# Antibody Fv designs against an Acb2/Tad1 hairpin domain-containing protein

Target, Acb2/Tad1 hairpin domain-containing protein: MDNQHRKVSGYRELNQDEIDLMNRIKAKGAELLQLQAELEQALMQQVRIKAANALENTSDHAEYERFCSAEPLRWASIGKTDIQTGLMALVRAVAQPAGV

Starting Fv, numbered sequentially along each chain: VH: EVQLLESGGGLVQPGGSLRLSCAASGFTPSFYLESWVRQAPGKGLEWVSSILVRKGYTYYADSVKGRFTISRDNSKNTLYLQMNSLRAEDTAVYYCARLAAIPRGKGGLVSVWGQGTTVTVSS VL: QAVLTQPASLSASPGASASLTCTLRSGISVGSYYIYWYQQKPGSPPQYLLRYKSDSEKQQGSGVPSRFSGSKDASANAGILLISGLQSEDEADYYCMILHLLDGVFGGGTKLTVL

Predicted complex (target, then binder):
Amino acid sequence: MDNQHRKVSGYRELNQDEIDLMNRIKAKGAELLQLQAELEQALMQQVRIKAANALENTSDHAEYERFCSAEPLRWASIGKTDIQTGLMALVRAVAQPAGV
Amino acid sequence: EVQLLESGGGLVQPGGSLRLSCAASGFTPSFYLESWVRQAPGKGLEWVSSILVRKGYTYYADSVKGRFTISRDNSKNTLYLQMNSLRAEDTAVYYCARLAAIPRGKGGLVSVWGQGTTVTVSS
Amino acid sequence: QAVLTQPASLSASPGASASLTCTLRSGISVGSYYIYWYQQKPGSPPQYLLRYKSDSEKQQGSGVPSRFSGSKDASANAGILLISGLQSEDEADYYCMILHLLDGVFGGGTKLTVL
């Protein structure tokens, strides 16, 4: 390969079915990332509710401890990263670039 | 006996920055809400920001979101408020407070306040 | 619309009772909250008095005399701080507060004068 232009070197032209599939992948990815954002918001709200209850009532402290020990916000953040990297891999599978 | 001592107040121009500190001594509960509350001259109390201690979740009044950052150094038992993009309406005495904690035993402390530190934002 | 409304001032005689109100705005029910009460004297920081949700869910601050008590008037959507046997040292500003989703929300305060 004697072409050294990175932006054009090794490009494969996608057919219409591949273009349509890539667009469907991106659309489903955007929907899933929106749902993940809604989950994070709901979990932040739950932190507020459960923490306020635990600060004011001894009987609510165990539920707050259970919630915190489950680390739901950390898992939601892991989920966001995994969705993004998974989408990158699917886009790559459609594009089939030469090399990285 | 629990004592909270604020520092870092002063005179600053609009658009400037200040960092407030609150050093705590004495008993520290395992679960409590640590807060900054301000009082403009001749005015009432206004909640500014809180941190839920141990987990580090932070909360802000709408009037300061994006400009102020609450943080805590647990090893120094010190609460901070980083104030950026200061405005004249931020002029107040700033109190460090434990607004809520579940009491342990009879007479446990729910709330304790520092002496306050004065912030003046003026050209 | 202020979330918590307190009258700006109240006067009462030594030995009498004072009833300080803290009214929640429409849309939030007094029954759902602990109402926190603070006393502030000139030149001093606020001091915690008590919190009240119900007769079975309340807490008096350490060293706060029993003549300070909390109650609620559900029909007025208000928390109440009752101070009985008023003494001259009770002259102060009084603030109510609720934890609304962990946001501290303060009333405007009531200046109590003991004549």

All structures and binding outcomes here are predictions, with no affinity measurements behind them.

## The VH and VL loops along the target helices

The first design mutates VH Phe31 to Asn and VH Ile102 to Leu. Phe31 lies against target Ala51, Ala54, Leu55, His61 and Tyr64, and Ile102 against target Asn57 and Thr58. The design scores below the starting Fv, which remains the template, the best design so far. No reliable pose emerges; a small amide may be a poor substitute for a ring on this largely nonpolar patch, though either mutation could be responsible.

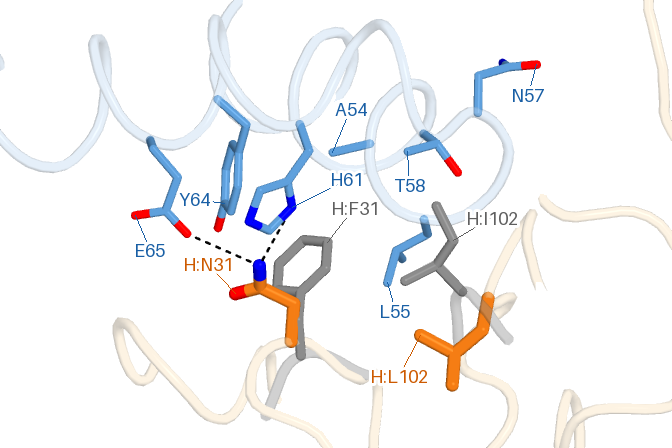
VH Phe31 to Asn and Ile102 to Leu, with old side chains gray, new ones orange and target residues, including Leu55, Thr58 and Tyr64, blue. Each close-up shows one of several predicted models, with close polar atoms joined by dashes; a bond that most other predictions lack is treated as absent in the text.

Next come VL Leu101 to Asp and VL Leu102 to Val. Leu101 touches target Arg48 and hydrogen-bonds to it through the backbone, while Leu102 meets target Arg48, Ala51 and Ala52. The design scores about level with the template and is not retained. Both replacements preserve the packing, the hydrogen bond disappears, and VH Leu33 reaches target Leu55, so small gains and losses may cancel.

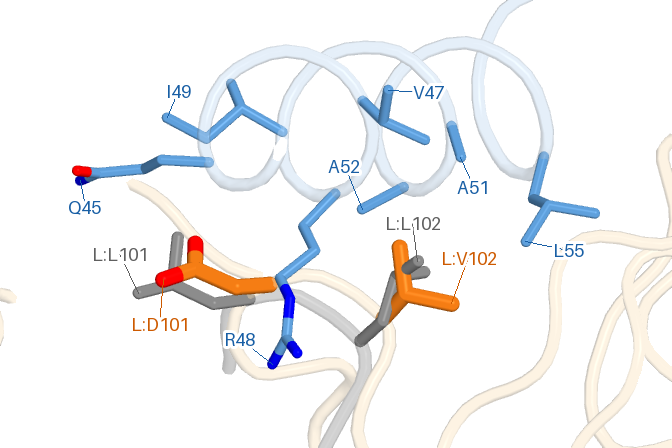
VL Leu101 to Asp and Leu102 to Val beside target Arg48, Ala51 and Ala52.

VH Ile102 to Thr and VL Leu102 to Lys alter the side chains facing target Asn57 and Thr58 and target Arg48, Ala51 and Ala52, respectively. This pair is far inferior by the score. Its placement is uncertain, but lysine plausibly repels Arg48, and threonine offers less nonpolar surface.

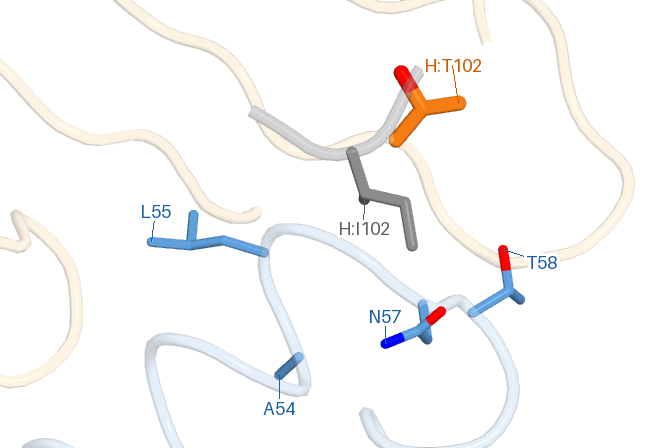
VH Ile102 to Thr, overlaid on the template pose, near target Asn57 and Thr58.

## Around target Leu55, Glu56 and Arg48

VH Leu52 to Gly is paired with VL Arg51 to Lys. The leucine rests on target Leu55, and the framework arginine hydrogen-bonds to the backbone of target Glu56. The result scores below the template. With no dependable structure, one can only infer that glycine leaves a gap or that lysine fails to reproduce the bond.

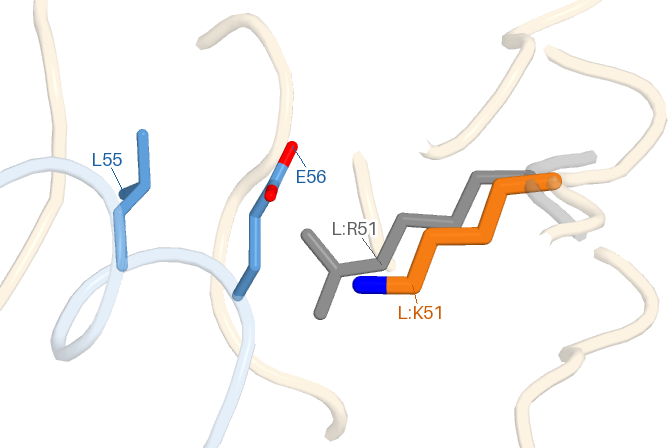
VL Arg51 to Lys beside target Leu55 and Glu56.

Another design mutates VH Tyr32 to Trp and VL Leu99 to Trp. Tyr32 only grazes target Leu55, whereas Leu99 sits against target Glu56. By the score it is inferior. The complex is not confidently modelled, and the bulky indoles may crowd the interface.

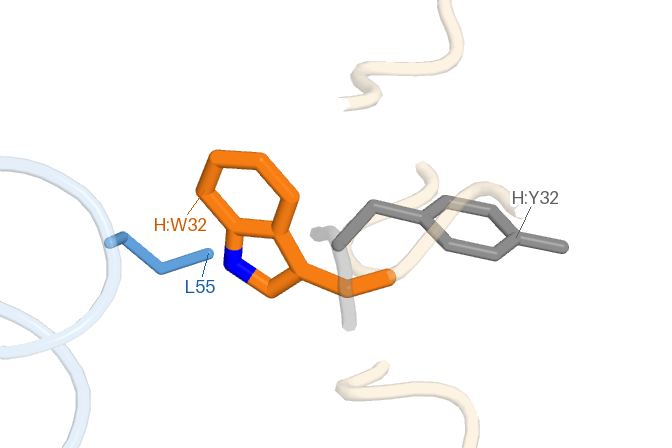
VH Tyr32 to Trp, overlaid on the template pose, near target Leu55.

VL Arg51 to Ser and VL Leu101 to Asn change the hydrogen-bonding partners of target Glu56 and Arg48, respectively. This design also scores below the template, without a clear pose. Serine is probably too short to reach the target backbone, although neither Arg51 mutation is tested alone.

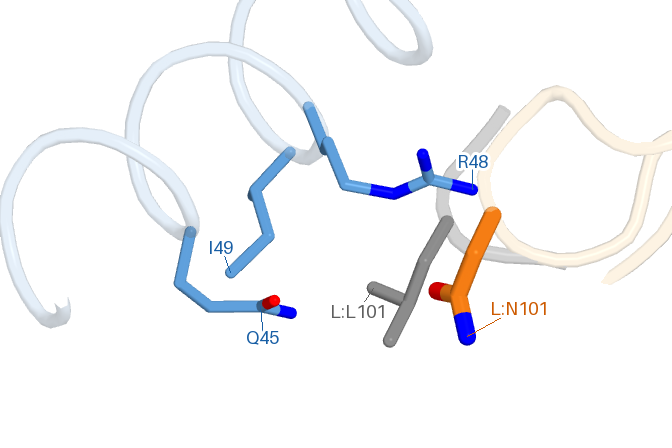
VL Leu101 to Asn beside target Gln45, Arg48 and Ile49.

VL Tyr36 to Phe accompanies VL Glu57 to Ile. Tyr36 touches and hydrogen-bonds to target Glu56, while Glu57 just brushes target Asn57. The combination is inferior by the score, and its geometry is unresolved. Losing the hydroxyl may matter in this template, as may placing a hydrophobic residue near a polar loop.

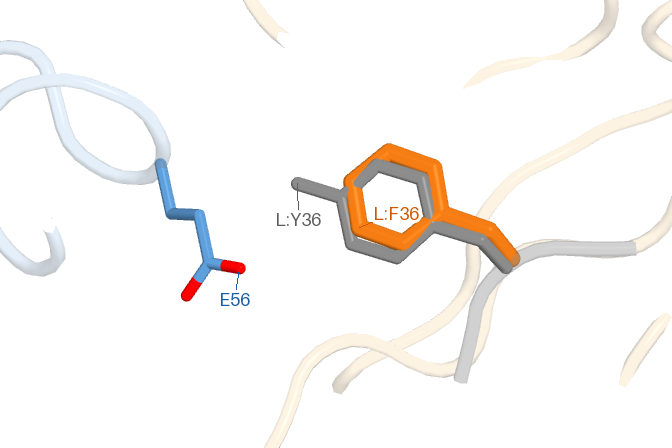
VL Tyr36 to Phe, overlaid on the template pose, near target Glu56.

VH Phe31 to Leu and VL Leu102 to Trp replace residues that share target Ala51, the former also reaching target Tyr64 and the latter target Arg48. The design scores far below the template. No trustworthy pose is found; tryptophan may be too large where valine is tolerated, and leucine may cover less of the VH Phe31 patch.

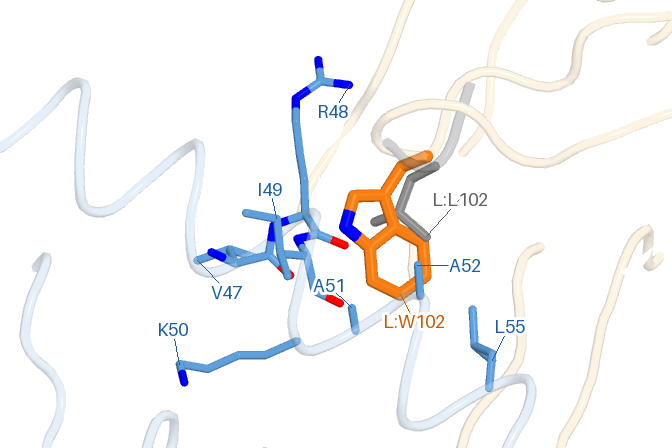
VL Leu102 to Trp, overlaid on the template pose, near target Arg48, Ala51 and Ala52.

## CDR-H2 and the surface around target Val47

VH Tyr59 to Phe removes the hydroxyl from a ring lying against target Arg48. This single mutation is superior by the score and enters the template. Phenylalanine keeps the same partner, so the contacts do not explain the gain; the hydroxyl may have been costly to bury.

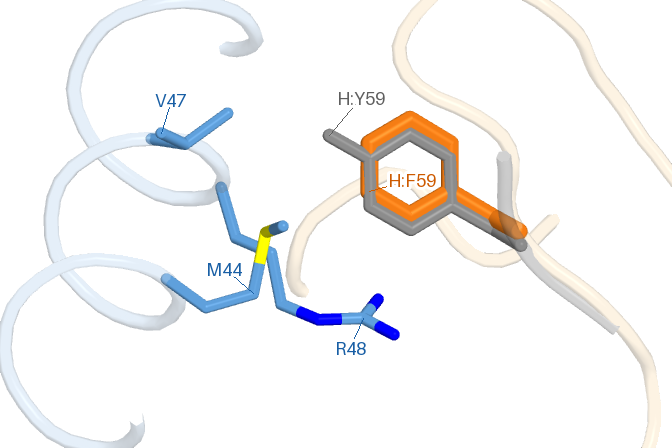
VH Tyr59 to Phe beside target Met44, Val47 and Arg48.

VH Phe31 to Asn is then combined with VH Tyr57 to Val. In this template Phe31 touches target Ala54, Leu55 and Tyr64, and Tyr57 touches target Val47 and Leu73. The design scores far below the template and cannot be placed reliably. Removing both engaged rings probably sacrifices too much packing.

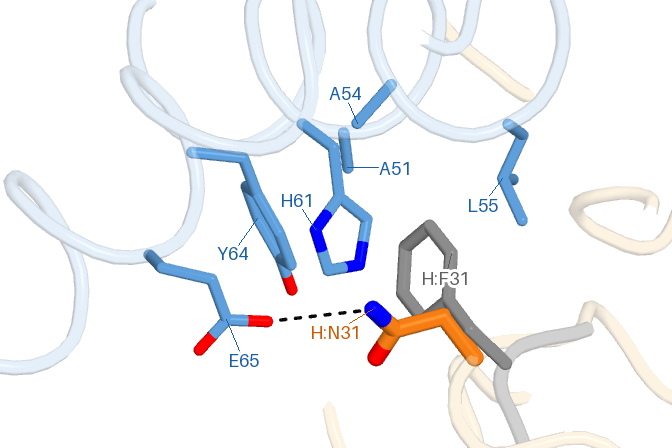
VH Phe31 to Asn beside target Ala54, Leu55 and Tyr64.

The next mutations are VH Lys55 to Leu and VL Tyr36 to Phe. Lys55 contacts target Cys68, and Tyr36 hydrogen-bonds to target Glu56. The design scores above the template, and both mutations carry forward. VH Leu55 spans target Val47 and Cys68, while VL Phe36 makes no persistent contact.

The pose also shifts: VH Arg54 gains target Cys68, VH Ile102 gains target Ala51 and Tyr64, and VH Phe31 leaves its patch. Leucine plausibly suits its nonpolar neighbours better than lysine, but its effect is not isolated. The VL Tyr36 hydrogen bond appears dispensable in this arrangement.

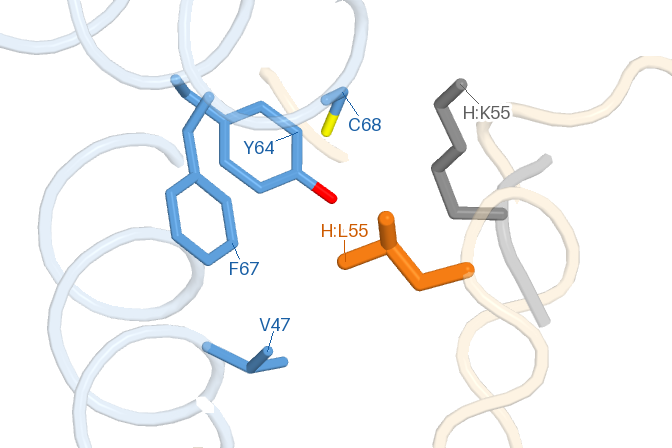
VH Lys55 to Leu beside target Val47, Tyr64 and Cys68.

## The VH loops facing target Met44 and Glu65

VH Tyr57 to Asn comes with VH Arg104 to His. Tyr57 now covers target Met44 and Val47, while Arg104 touches target Leu55 and hydrogen-bonds to target Thr58. By the score, the pair is far inferior. Asn57 retains only Val47, and His104 has no stable partner. Packing by VH Pro103 on target Tyr64 and VL Leu99 on target Leu55 is also lost, and new contacts from VH Phe31, Leu52 and Leu55 apparently fail to compensate.

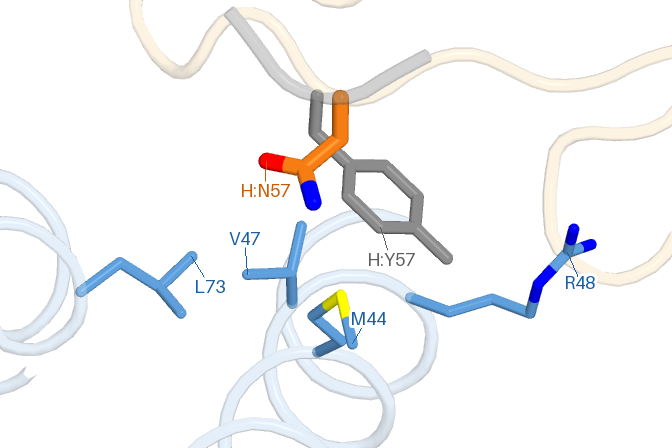
VH Tyr57 to Asn beside target Met44, Val47 and Leu73.

VH Tyr57 to Glu changes only the residue over target Met44 and Val47. It scores far below the template, with no credible pose. A carboxylate is likely a poor match for these hydrophobic side chains, which cannot replace the water it would shed.

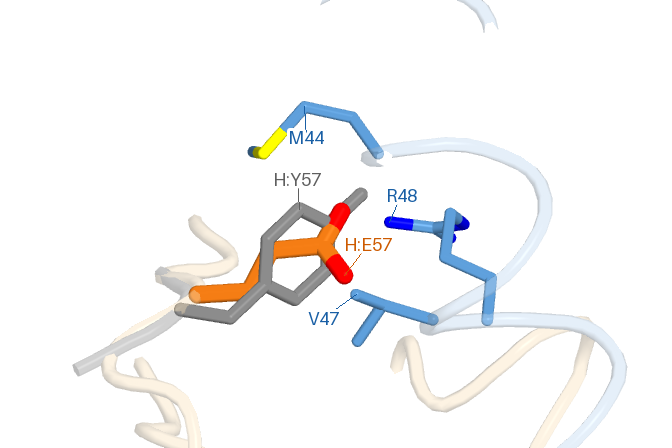
VH Tyr57 to Glu beside target Met44, Val47 and Arg48.

VH Arg54 to Lys is paired with VH Lys106 to Tyr. Arg54 forms a salt bridge with target Glu65 and leans on target Cys68, whereas Lys106 only skims Glu65. The design is far inferior by the score. Neither replacement holds a contact, VH Ile102 loses target Ala51, and VH Pro103 loses target His61 and Tyr64, although VH Ala100 gains target Leu55. Positive charge alone may not replace arginine's reach and hydrogen-bonding geometry, but the tyrosine could also contribute.

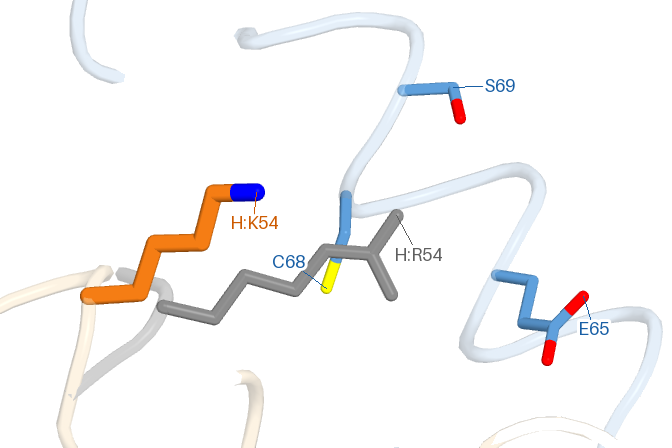
VH Arg54 to Lys beside target Glu65, Cys68 and Ser69.

VH Phe31 to Asn and VH Tyr57 to Val recur on the current template, where Phe31 has no lasting contact and Tyr57 meets target Met44 and Val47. The design scores above the template, and both mutations are kept. Val57 preserves both contacts, and Asn31 stays disengaged. The reversal from the earlier result probably reflects the shifted pose, which no longer relies on the Phe31 ring. That would account for tolerance, but the contacts leave the improvement unexplained.

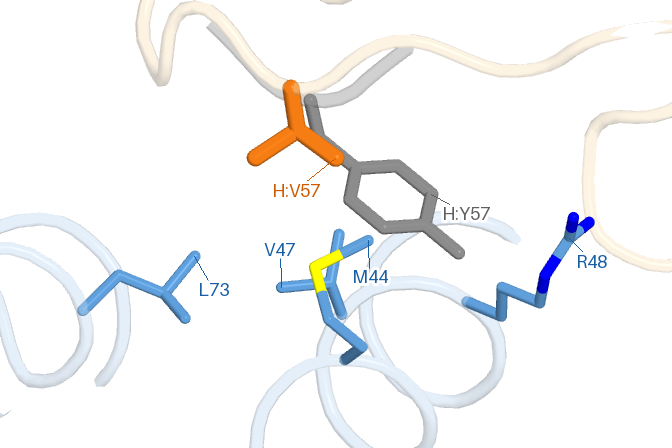
VH Tyr57 to Val beside target Met44, Val47 and Leu73.

## The whole interface

The best design overall is: VH: EVQLLESGGGLVQPGGSLRLSCAASGFTPSNYLESWVRQAPGKGLEWVSSILVRLGVTFYADSVKGRFTISRDNSKNTLYLQMNSLRAEDTAVYYCARLAAIPRGKGGLVSVWGQGTTVTVSS VL: QAVLTQPASLSASPGASASLTCTLRSGISVGSYYIFWYQQKPGSPPQYLLRYKSDSEKQQGSGVPSRFSGSKDASANAGILLISGLQSEDEADYYCMILHLLDGVFGGGTKLTVL

It carries VH Asn31, Leu55, Val57 and Phe59 with VL Phe36. It scores far above the starting Fv, and its interface is predicted with moderate confidence.

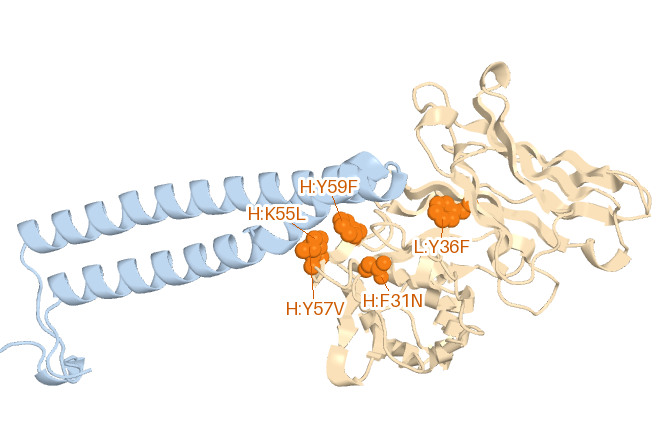
The final complex, with the target pale blue, the Fv pale orange and side chains that differ from the start as orange spheres.

The predictions favor a hydrophobic CDR-H2: VH Leu55 on target Val47 and Cys68, VH Val57 on target Met44 and Val47, and VH Phe59 along target Arg48. Nonpolar VH Ile102 and Pro103 together cover target Ala51, Leu55, His61 and Tyr64. Medium-sized aliphatic residues at VL 99, 101 and 102 extend the packing from target Leu55 to Arg48.

Polar contacts complete the modelled site. VH Arg54 pairs with target Glu65, VH Arg104 with target Thr58, and VL Asp103 with target Arg48, while VL Tyr34 and Lys53 engage target Glu56; these VL residues are untested by mutation.

The clearest thing to avoid is negative charge at VH 57. Paired mutations also argue, less directly, against asparagine there, lysine or tryptophan at VL 102, and replacing VH Arg54, VH Arg104 or VL Arg51. The predictions favor keeping the ring at VH 31 while it contacts the target, but allow its removal once the pose leaves it free.